# Shaping a minibinder against R-spondin-2

A phenylalanine on a strand of R-spondin-2 offers its ring to the middle of a helical, 70-residue minibinder. The target, a Wnt signaling enhancer, comes here from Sarcopterygii. All structures are modeled, so read every effect on binding as a prediction rather than a measurement.

Target sequence: EVVPHNCTLVSVSVGWLDYCSSCVRCSGDNGCSTCQKKLFLLIWREGIRQYGACVHSCPPGYFGVRGQEVNRCTKCKTSYCETCFSKDFCMRCKEGFYLFKGKCLISCPEGTAPDQQQRECFEEWGVSLWSEWSRCSRKRQTCGYKWGTESRTRQVMKAPVEEKLPCPVLTESRKCRMKKRCPG

Starting binder: SEDDKLYRKFMKMIRKVMKTGDEDLIREFYEEVGNEDIDYEEFKKQMKKYIKRYKKYKKRFSLDDDDDDN

The predicted pose of the binder on its target:
């Protein structure tokens, strides 16, 4: 499956022509310099030589840019970024860094917590579990009416720093059926 | 700042896609950001990956739909 470094052309599959696969202008010395219309040109250097190949999707650390004459893979400019959708907005950081508003940070700002698996700082509206429902009541009585209201609460355990992030609901009420007759 | 504006628009789009499943919202955001010649299919792919990660985050903290009950 791996072809020898000698680059022997003896009846090898199209795999050895991947530099020239989907390429309009290709050479043995430098690979592809111009790709077909919908592909992206990926260029790299190896020693003193520049090489090109055509790819359908740019590798990690690059994003695809469609130009008027050529599409190419362009390197993400954001420090410590593994994946970006533009040069200045990162979507996933390298290991050890955390994504925050399109940037990669080694530690998360106050009001956020790092998630090592997602490599991201997430704002935390940390809320407690709901309390138990209150007794169904109306007019301060737990009996004597057909319908009353019960409520439950929860508390904010941790608030995010982000401006204008909606506060979660902390009190919830609903209608409930009351005991019609008060016990004696 | 301009970075904060972009981030807020991004998160607004993410939340709406999660709530409605309407992927046309990704195209709308792409068109707002689209002063760059990024390939739309790559853009959409990365947005869907981010949405998947954000869903995992929200489930961990029970932050789903609680804001919508009122």
């Amino acid at each position: 499956e791996v072809v020898p470094h000698n680059c022997t052309l003896v009846s090898v599959s199209v795999g050895w022509l991947d530099y020239c696969s989907s390429c309009v202008r290709c050479s043995g010395d430098n690979g592809c310099s111009t790709c077909q219309k919908k592909l992206f040109l990926l260029i790299w250097r190896e020693g003193i030589r520049q090489y090109g190949a055509c790819v359908h999707s740019c590798p990690p650390g690059y994003f695809g840019v469609r130009g008027q004459e050529v599409n190419r893979c362009t390197k993400c400019k954001t420090s410590y970024c593994e994946t970006c959708f533009s040069k200045d907005f990162c979507m996933r950081c390298k290991e050890g860094f955390y994504l925050f508003k399109g940037k990669c940070l080694i530690s998360c700002p106050e009001g956020t917590a790092p998630d090592q698996q997602q490599r991201e700082c997430f704002e935390e509206w940390g809320v407690s579990l709901w309390s138990e429902w209150s007794r169904c009541s109306r007019k301060r009585q737990t009996c004597g009416y057909k319908w009353g209201t019960e409520s439950r609460t929860r508390q904010v355990m941790k608030a995010p720093v982000e401006e204008k992030l909606p506060c979660p609901v902390l009190t919830e009420s609903r209608k409930c059926r009351m005991k019609k007759r008060c016990p004696g | 700042s301009e970075d904060d504006k972009l981030y807020r628009k991004f998160m607004k789009m993410i939340r709406k896609v999660m709530k409605t499943g309407d992927e046309d919202l990704i195209r709308e955001f792409y068109e707002e950001v689209g002063n760059e010649d990024i390939d739309y299919e790559e853009f959409k792919k990365q947005m869907k990956k981010y949405i998947k990660r954000y869903k995992k985050y929200k489930k961990r903290f029970s932050l789903d739909d609680d804001d919508d009950d009122n």

That ring is the target's Phe85. Each candidate edits the binder and is compared with the current lead, initially the starting design.

## Ile38Leu

What happens when this loop isoleucine becomes its isomer? Predicted affinity falls. Ile38 rests against the target's Phe63 and Phe85, whereas the leucine version cannot be placed reliably. Leucine is similarly greasy but branches farther from the backbone, so shape probably matters here.

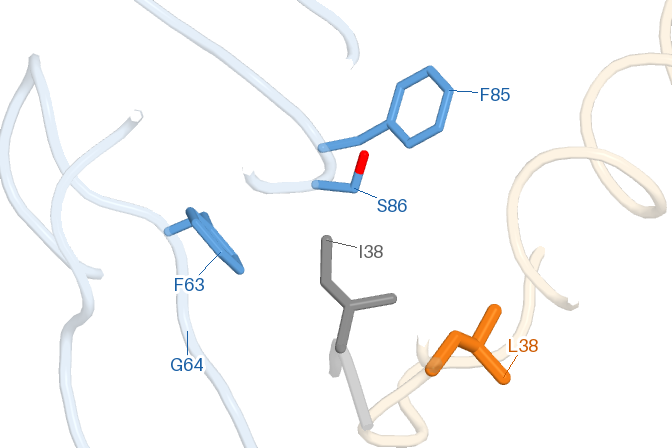
Ile38Leu laid onto the earlier pose near Phe63 and Phe85, with the old side chain gray, the new one orange and target residues blue. The close-ups each come from a single predicted structure, whose polar contacts are dashed; the discussion ignores those that don't recur across predictions.

## Asp39Met and Asp69Phe

How do hydrophobic replacements fare at these loop positions? They are disfavored by the calculation, which finds no dependable pose. Asp39 lies against the target's Phe40 and forms a salt bridge with its Arg66, which methionine cannot do. Asp69 has no lasting contact, so Asp39Met is the likelier cause, though it is not isolated.

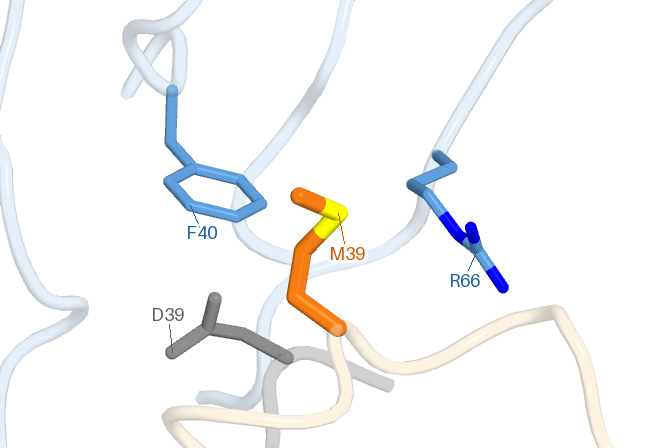
Asp39Met beside target Phe40 and Arg66.

## Leu6Ile and Asp37Gly

What follows from isoleucine in the first helix and glycine in the loop? The pair is predicted to be damaging. Leu6 meets the target's Phe89, while Asp37 touches target Val65 and shares a backbone hydrogen bond with Arg66. The candidate's placement is uncertain: glycine may loosen the loop, or isoleucine may suit the helix less well.

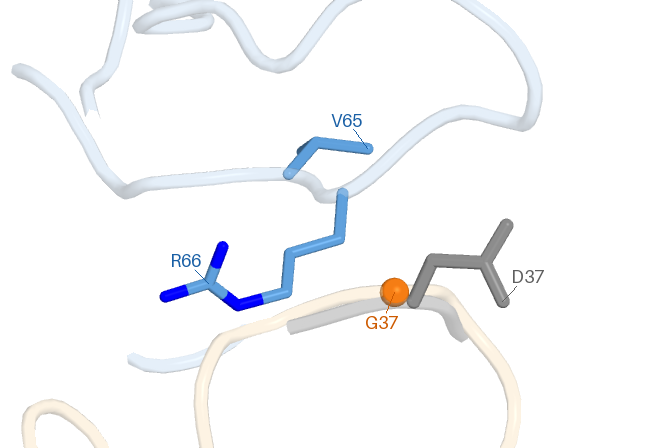
Asp37Gly laid onto the earlier pose near target Val65 and Arg66.

## Phe29Trp

What does a larger ring do in the second helix? It lowers predicted affinity. Phe29 only grazes the target's Phe85, and tryptophan leaves no trustworthy pose. Its bulk may disturb the binder's own packing.

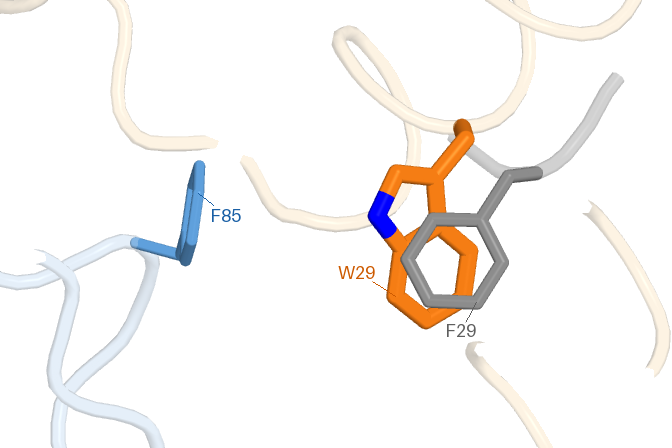
Phe29Trp near target Phe85.

## Tyr7Trp

What does a larger ring do in the first helix? Predicted affinity rises sharply. Tyr7 lies against the target's Lys101 and Glu162; tryptophan keeps Lys101, gives up Glu162 and adds Phe89, Leu99 and Gly102. Its broad indole seems to cover this largely nonpolar patch better.

The pose also shifts, bringing binder Tyr57 against target Asp115 and Gln118, and binder Arg60 against target Gln117. This candidate becomes the current lead.

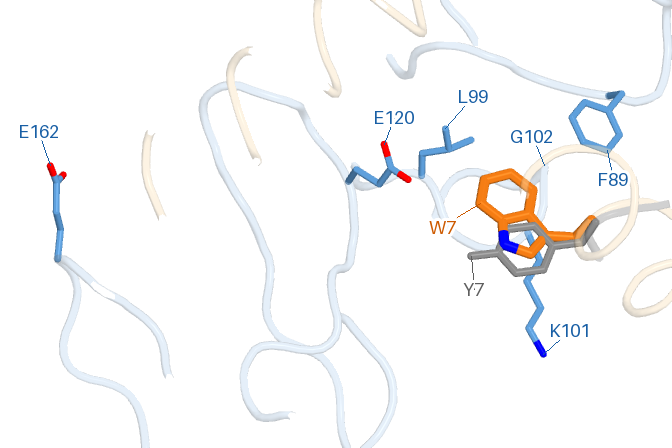
Tyr7Trp among target Phe89, Leu99, Lys101, Gly102 and Glu162.

## Asp39His

How does histidine fare in the loop? The calculation strongly disfavors it and yields no reliable pose. Like methionine, histidine lacks the negative charge that pairs Asp39 with the target's Arg66, and it needs more room beside target Phe40. A small acid appears to suit this spot.

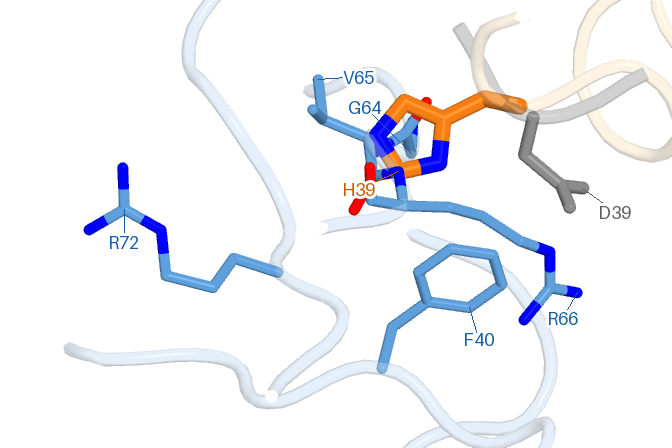
Asp39His laid onto the earlier pose near target Phe40 and Arg66.

## Asp37Lys and Glu42Gln

What comes of replacing acids in the loop and third helix? The combination is predicted to be advantageous. Lys37 keeps the backbone hydrogen bond to target Arg66, which needs no particular side-chain charge. Glu42 merely brushes target Ser57, whereas Gln42 rests on target Phe40 and hydrogen-bonds to the backbone of Cys58, perhaps helped by its amide's ability to donate.

Binder Ile38 also gains target Ser86, and binder Asp39 gains target Gly64. Neither edit can claim sole credit, and both enter the current lead.

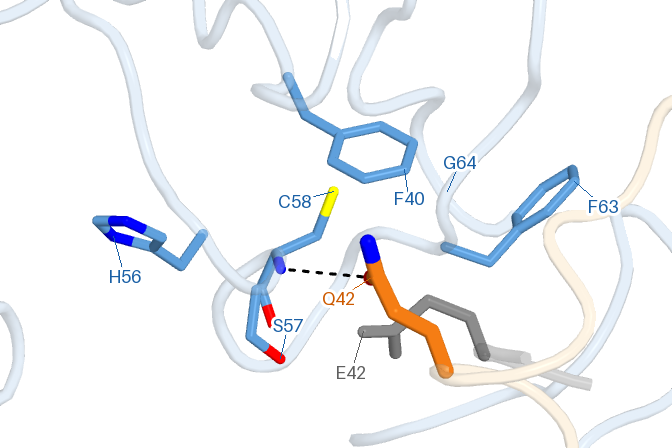
Glu42Gln near target Phe40, Ser57 and Cys58.

## Glu36Asp and Ile38Leu

How do these conservative loop edits behave together? Predicted affinity falls steeply. Glu36 has no steady partner, but Ile38 now sits against the target's Phe63 and Ser86, and the candidate has no credible placement. The earlier result with leucine alone points toward position 38.

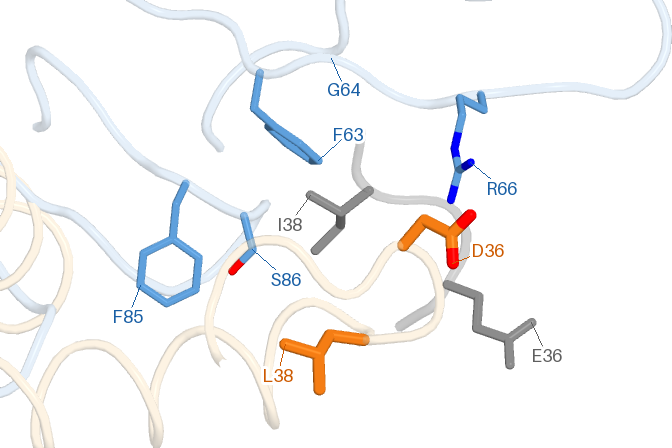
Glu36Asp and Ile38Leu laid onto the earlier pose near target Phe63, Arg66 and Ser86.

## Met11Lys and Ile38Leu

What if lysine in the first helix accompanies the loop leucine? The pair is predicted to be severely damaging, and the pose is again unresolved. Leucine probably upsets the fit against target Phe63 and Ser86. Met11 has no stable target contact, but a charge there could disturb the binder's fold.

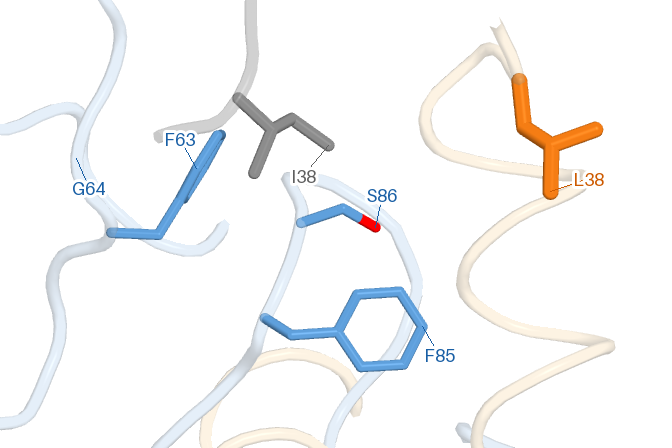
Ile38Leu laid onto the earlier pose near target Phe63, Phe85 and Ser86.

## Lys49Asp and Leu63Ile

What do these third-helix edits bring? Predicted affinity rises. Neither position holds a steady target contact before or after, so the contacts do not explain the gain. Both edits join the current lead.

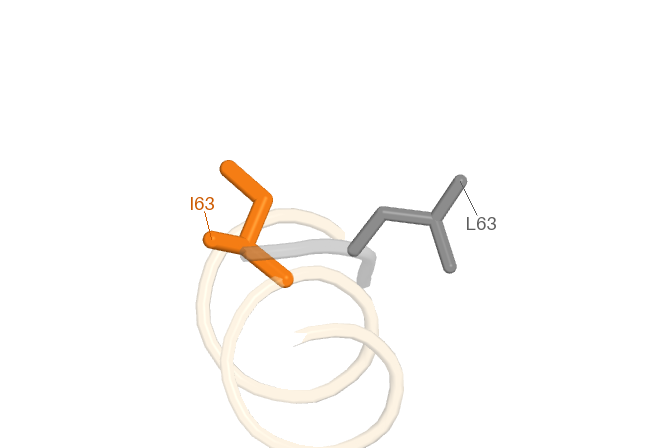
Leu63Ile, with no target residue close enough to draw.

## Glu36Asp

What does shortening this loop acid do by itself? It is predicted to be tolerated, with essentially no change. Neither side chain engages the target consistently, which further suggests that leucine drove the loss when Glu36Asp accompanied Ile38Leu. The current lead stays.

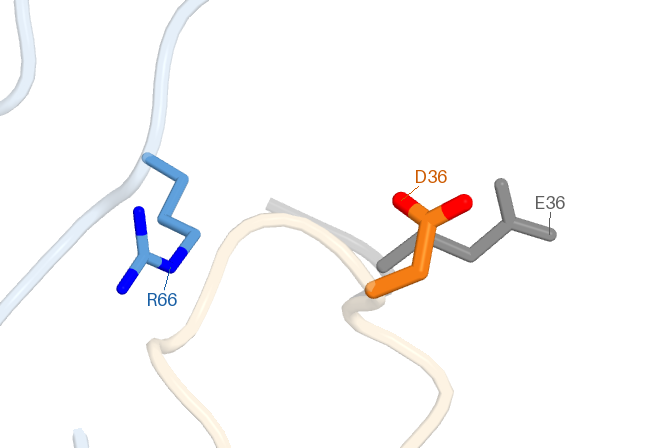
Glu36Asp near target Arg66.

## Asp3Asn and Lys56Ala

How does removing charges from the first and third helices play out? Predicted affinity holds about level. Asp3's salt bridge to target Lys103 gives way to a hydrogen bond from Asn3 to the backbone of target Lys101, while position 56 has no steady contact either way.

Binder Trp7 loses target Gly102, and binder Phe10 loses target Phe89. The new bond may offset these losses, but neither edit is kept.

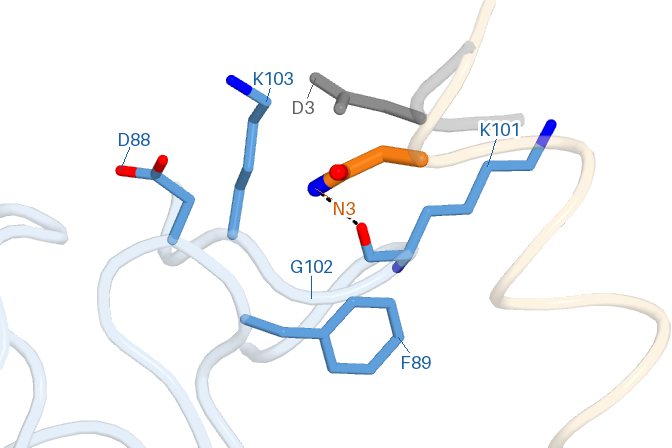
Asp3Asn near target Lys101 and Lys103.

## Met47Phe and Asn70Asp

What about a ring in the third helix and an acid at the tail? The calculation disfavors this candidate. Met47 nestles against the target's Phe85 and Met91, while Phe47 holds neither, perhaps because a rigid ring cannot adapt as methionine does. Position 70 stays free of steady contacts.

The pose moves: binder Ile38 trades target Ser86 for packing and a backbone hydrogen bond with Phe85. Binder Lys37 loses its bond to target Arg66, and binder Asp39 leaves target Phe40. Met47Phe is the likelier cause, though untested alone.

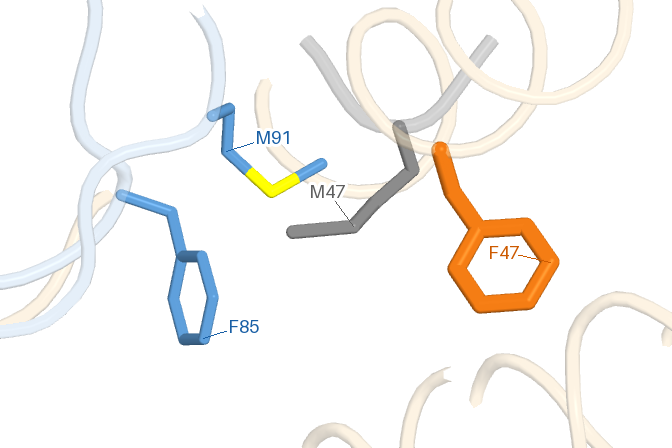
Met47Phe beside target Phe85 and Met91.

## Met11Lys and Ile38Leu on the current lead

How does this pair fare with Asp49 and Ile63 in place? Predicted affinity again falls sharply. Ile38's fit against target Phe63 and Ser86 gives way to an uncertain pose, and any separate cost of Lys11 remains unknown.

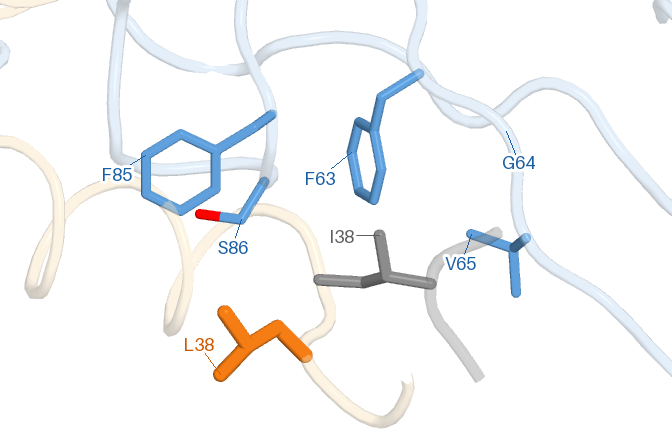
Ile38Leu laid onto the earlier pose near target Phe63, Gly64 and Ser86.

## Gln46Glu and Phe61Tyr

What do an added charge and a hydroxyl do in the third helix? Together they are predicted to be highly damaging. Gln46 skims the target's Thr83, Cys84, Phe85 and Met91, whereas Glu46 settles on Thr83 alone. Phe61 rests on target Leu165, but Tyr61 only brushes target Asp115.

Binder Asp39 loses target Gly64, and binder Gln42 moves its hydrogen bond from the target's Cys58 backbone to that of Gly64. Either edit may be too polar for its surroundings.

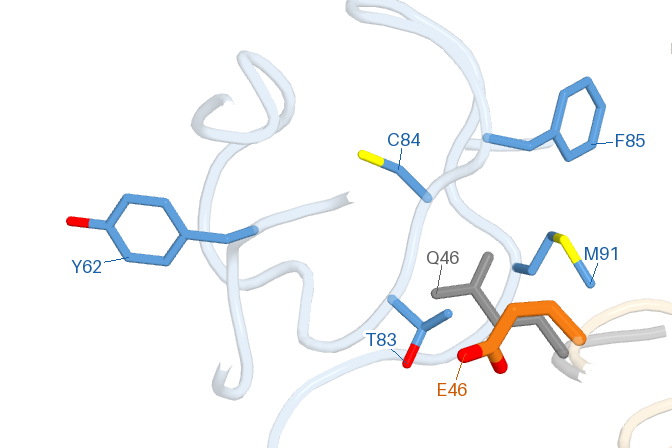
Gln46Glu near target Thr83, Cys84, Phe85 and Met91.

## The resulting design

The best design carries Tyr7Trp, Asp37Lys, Glu42Gln, Lys49Asp and Leu63Ile. Its interface is confidently modeled, and its predicted affinity is far above the start's.

Final binder: SEDDKLWRKFMKMIRKVMKTGDEDLIREFYEEVGNEKIDYEQFKKQMKDYIKRYKKYKKRFSIDDDDDDN

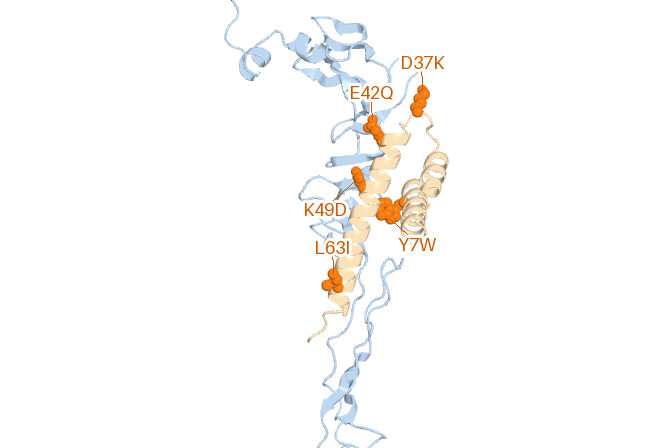
The final complex, with the target pale blue, the binder pale orange and side chains that differ from the start as orange spheres.

## What this target wants

The predictions favor broad hydrophobic coverage. Binder Trp7, the only improving edit tested alone, covers target Phe89 and Leu99, with binder Leu6 and Phe10 also on Phe89. Binder Phe29, Val33, Phe43 and flexible Met47 gather around target Phe85. Farther along, binder Tyr50, Tyr54, Tyr57 and Phe61 spread over target Met91, Phe122 and Leu165.

Around the binder's loop, the calculations prefer isoleucine at 38 and aspartate at 39, although Asp39's salt bridge is absent from the final model. Lys37 and Gln42, favored as a pair, hydrogen-bond to the target's backbone. At the edges, binder Asp3, Asp4 and Arg60 pair with target Lys103, Lys101 and Asp115, respectively.

The predictions argue against leucine at binder position 38, histidine at 39 and tryptophan at 29. Glycine at 37, methionine at 39, phenylalanine at 47, glutamate at 46 and tyrosine at 61 also look risky, though each is disfavored only alongside another edit.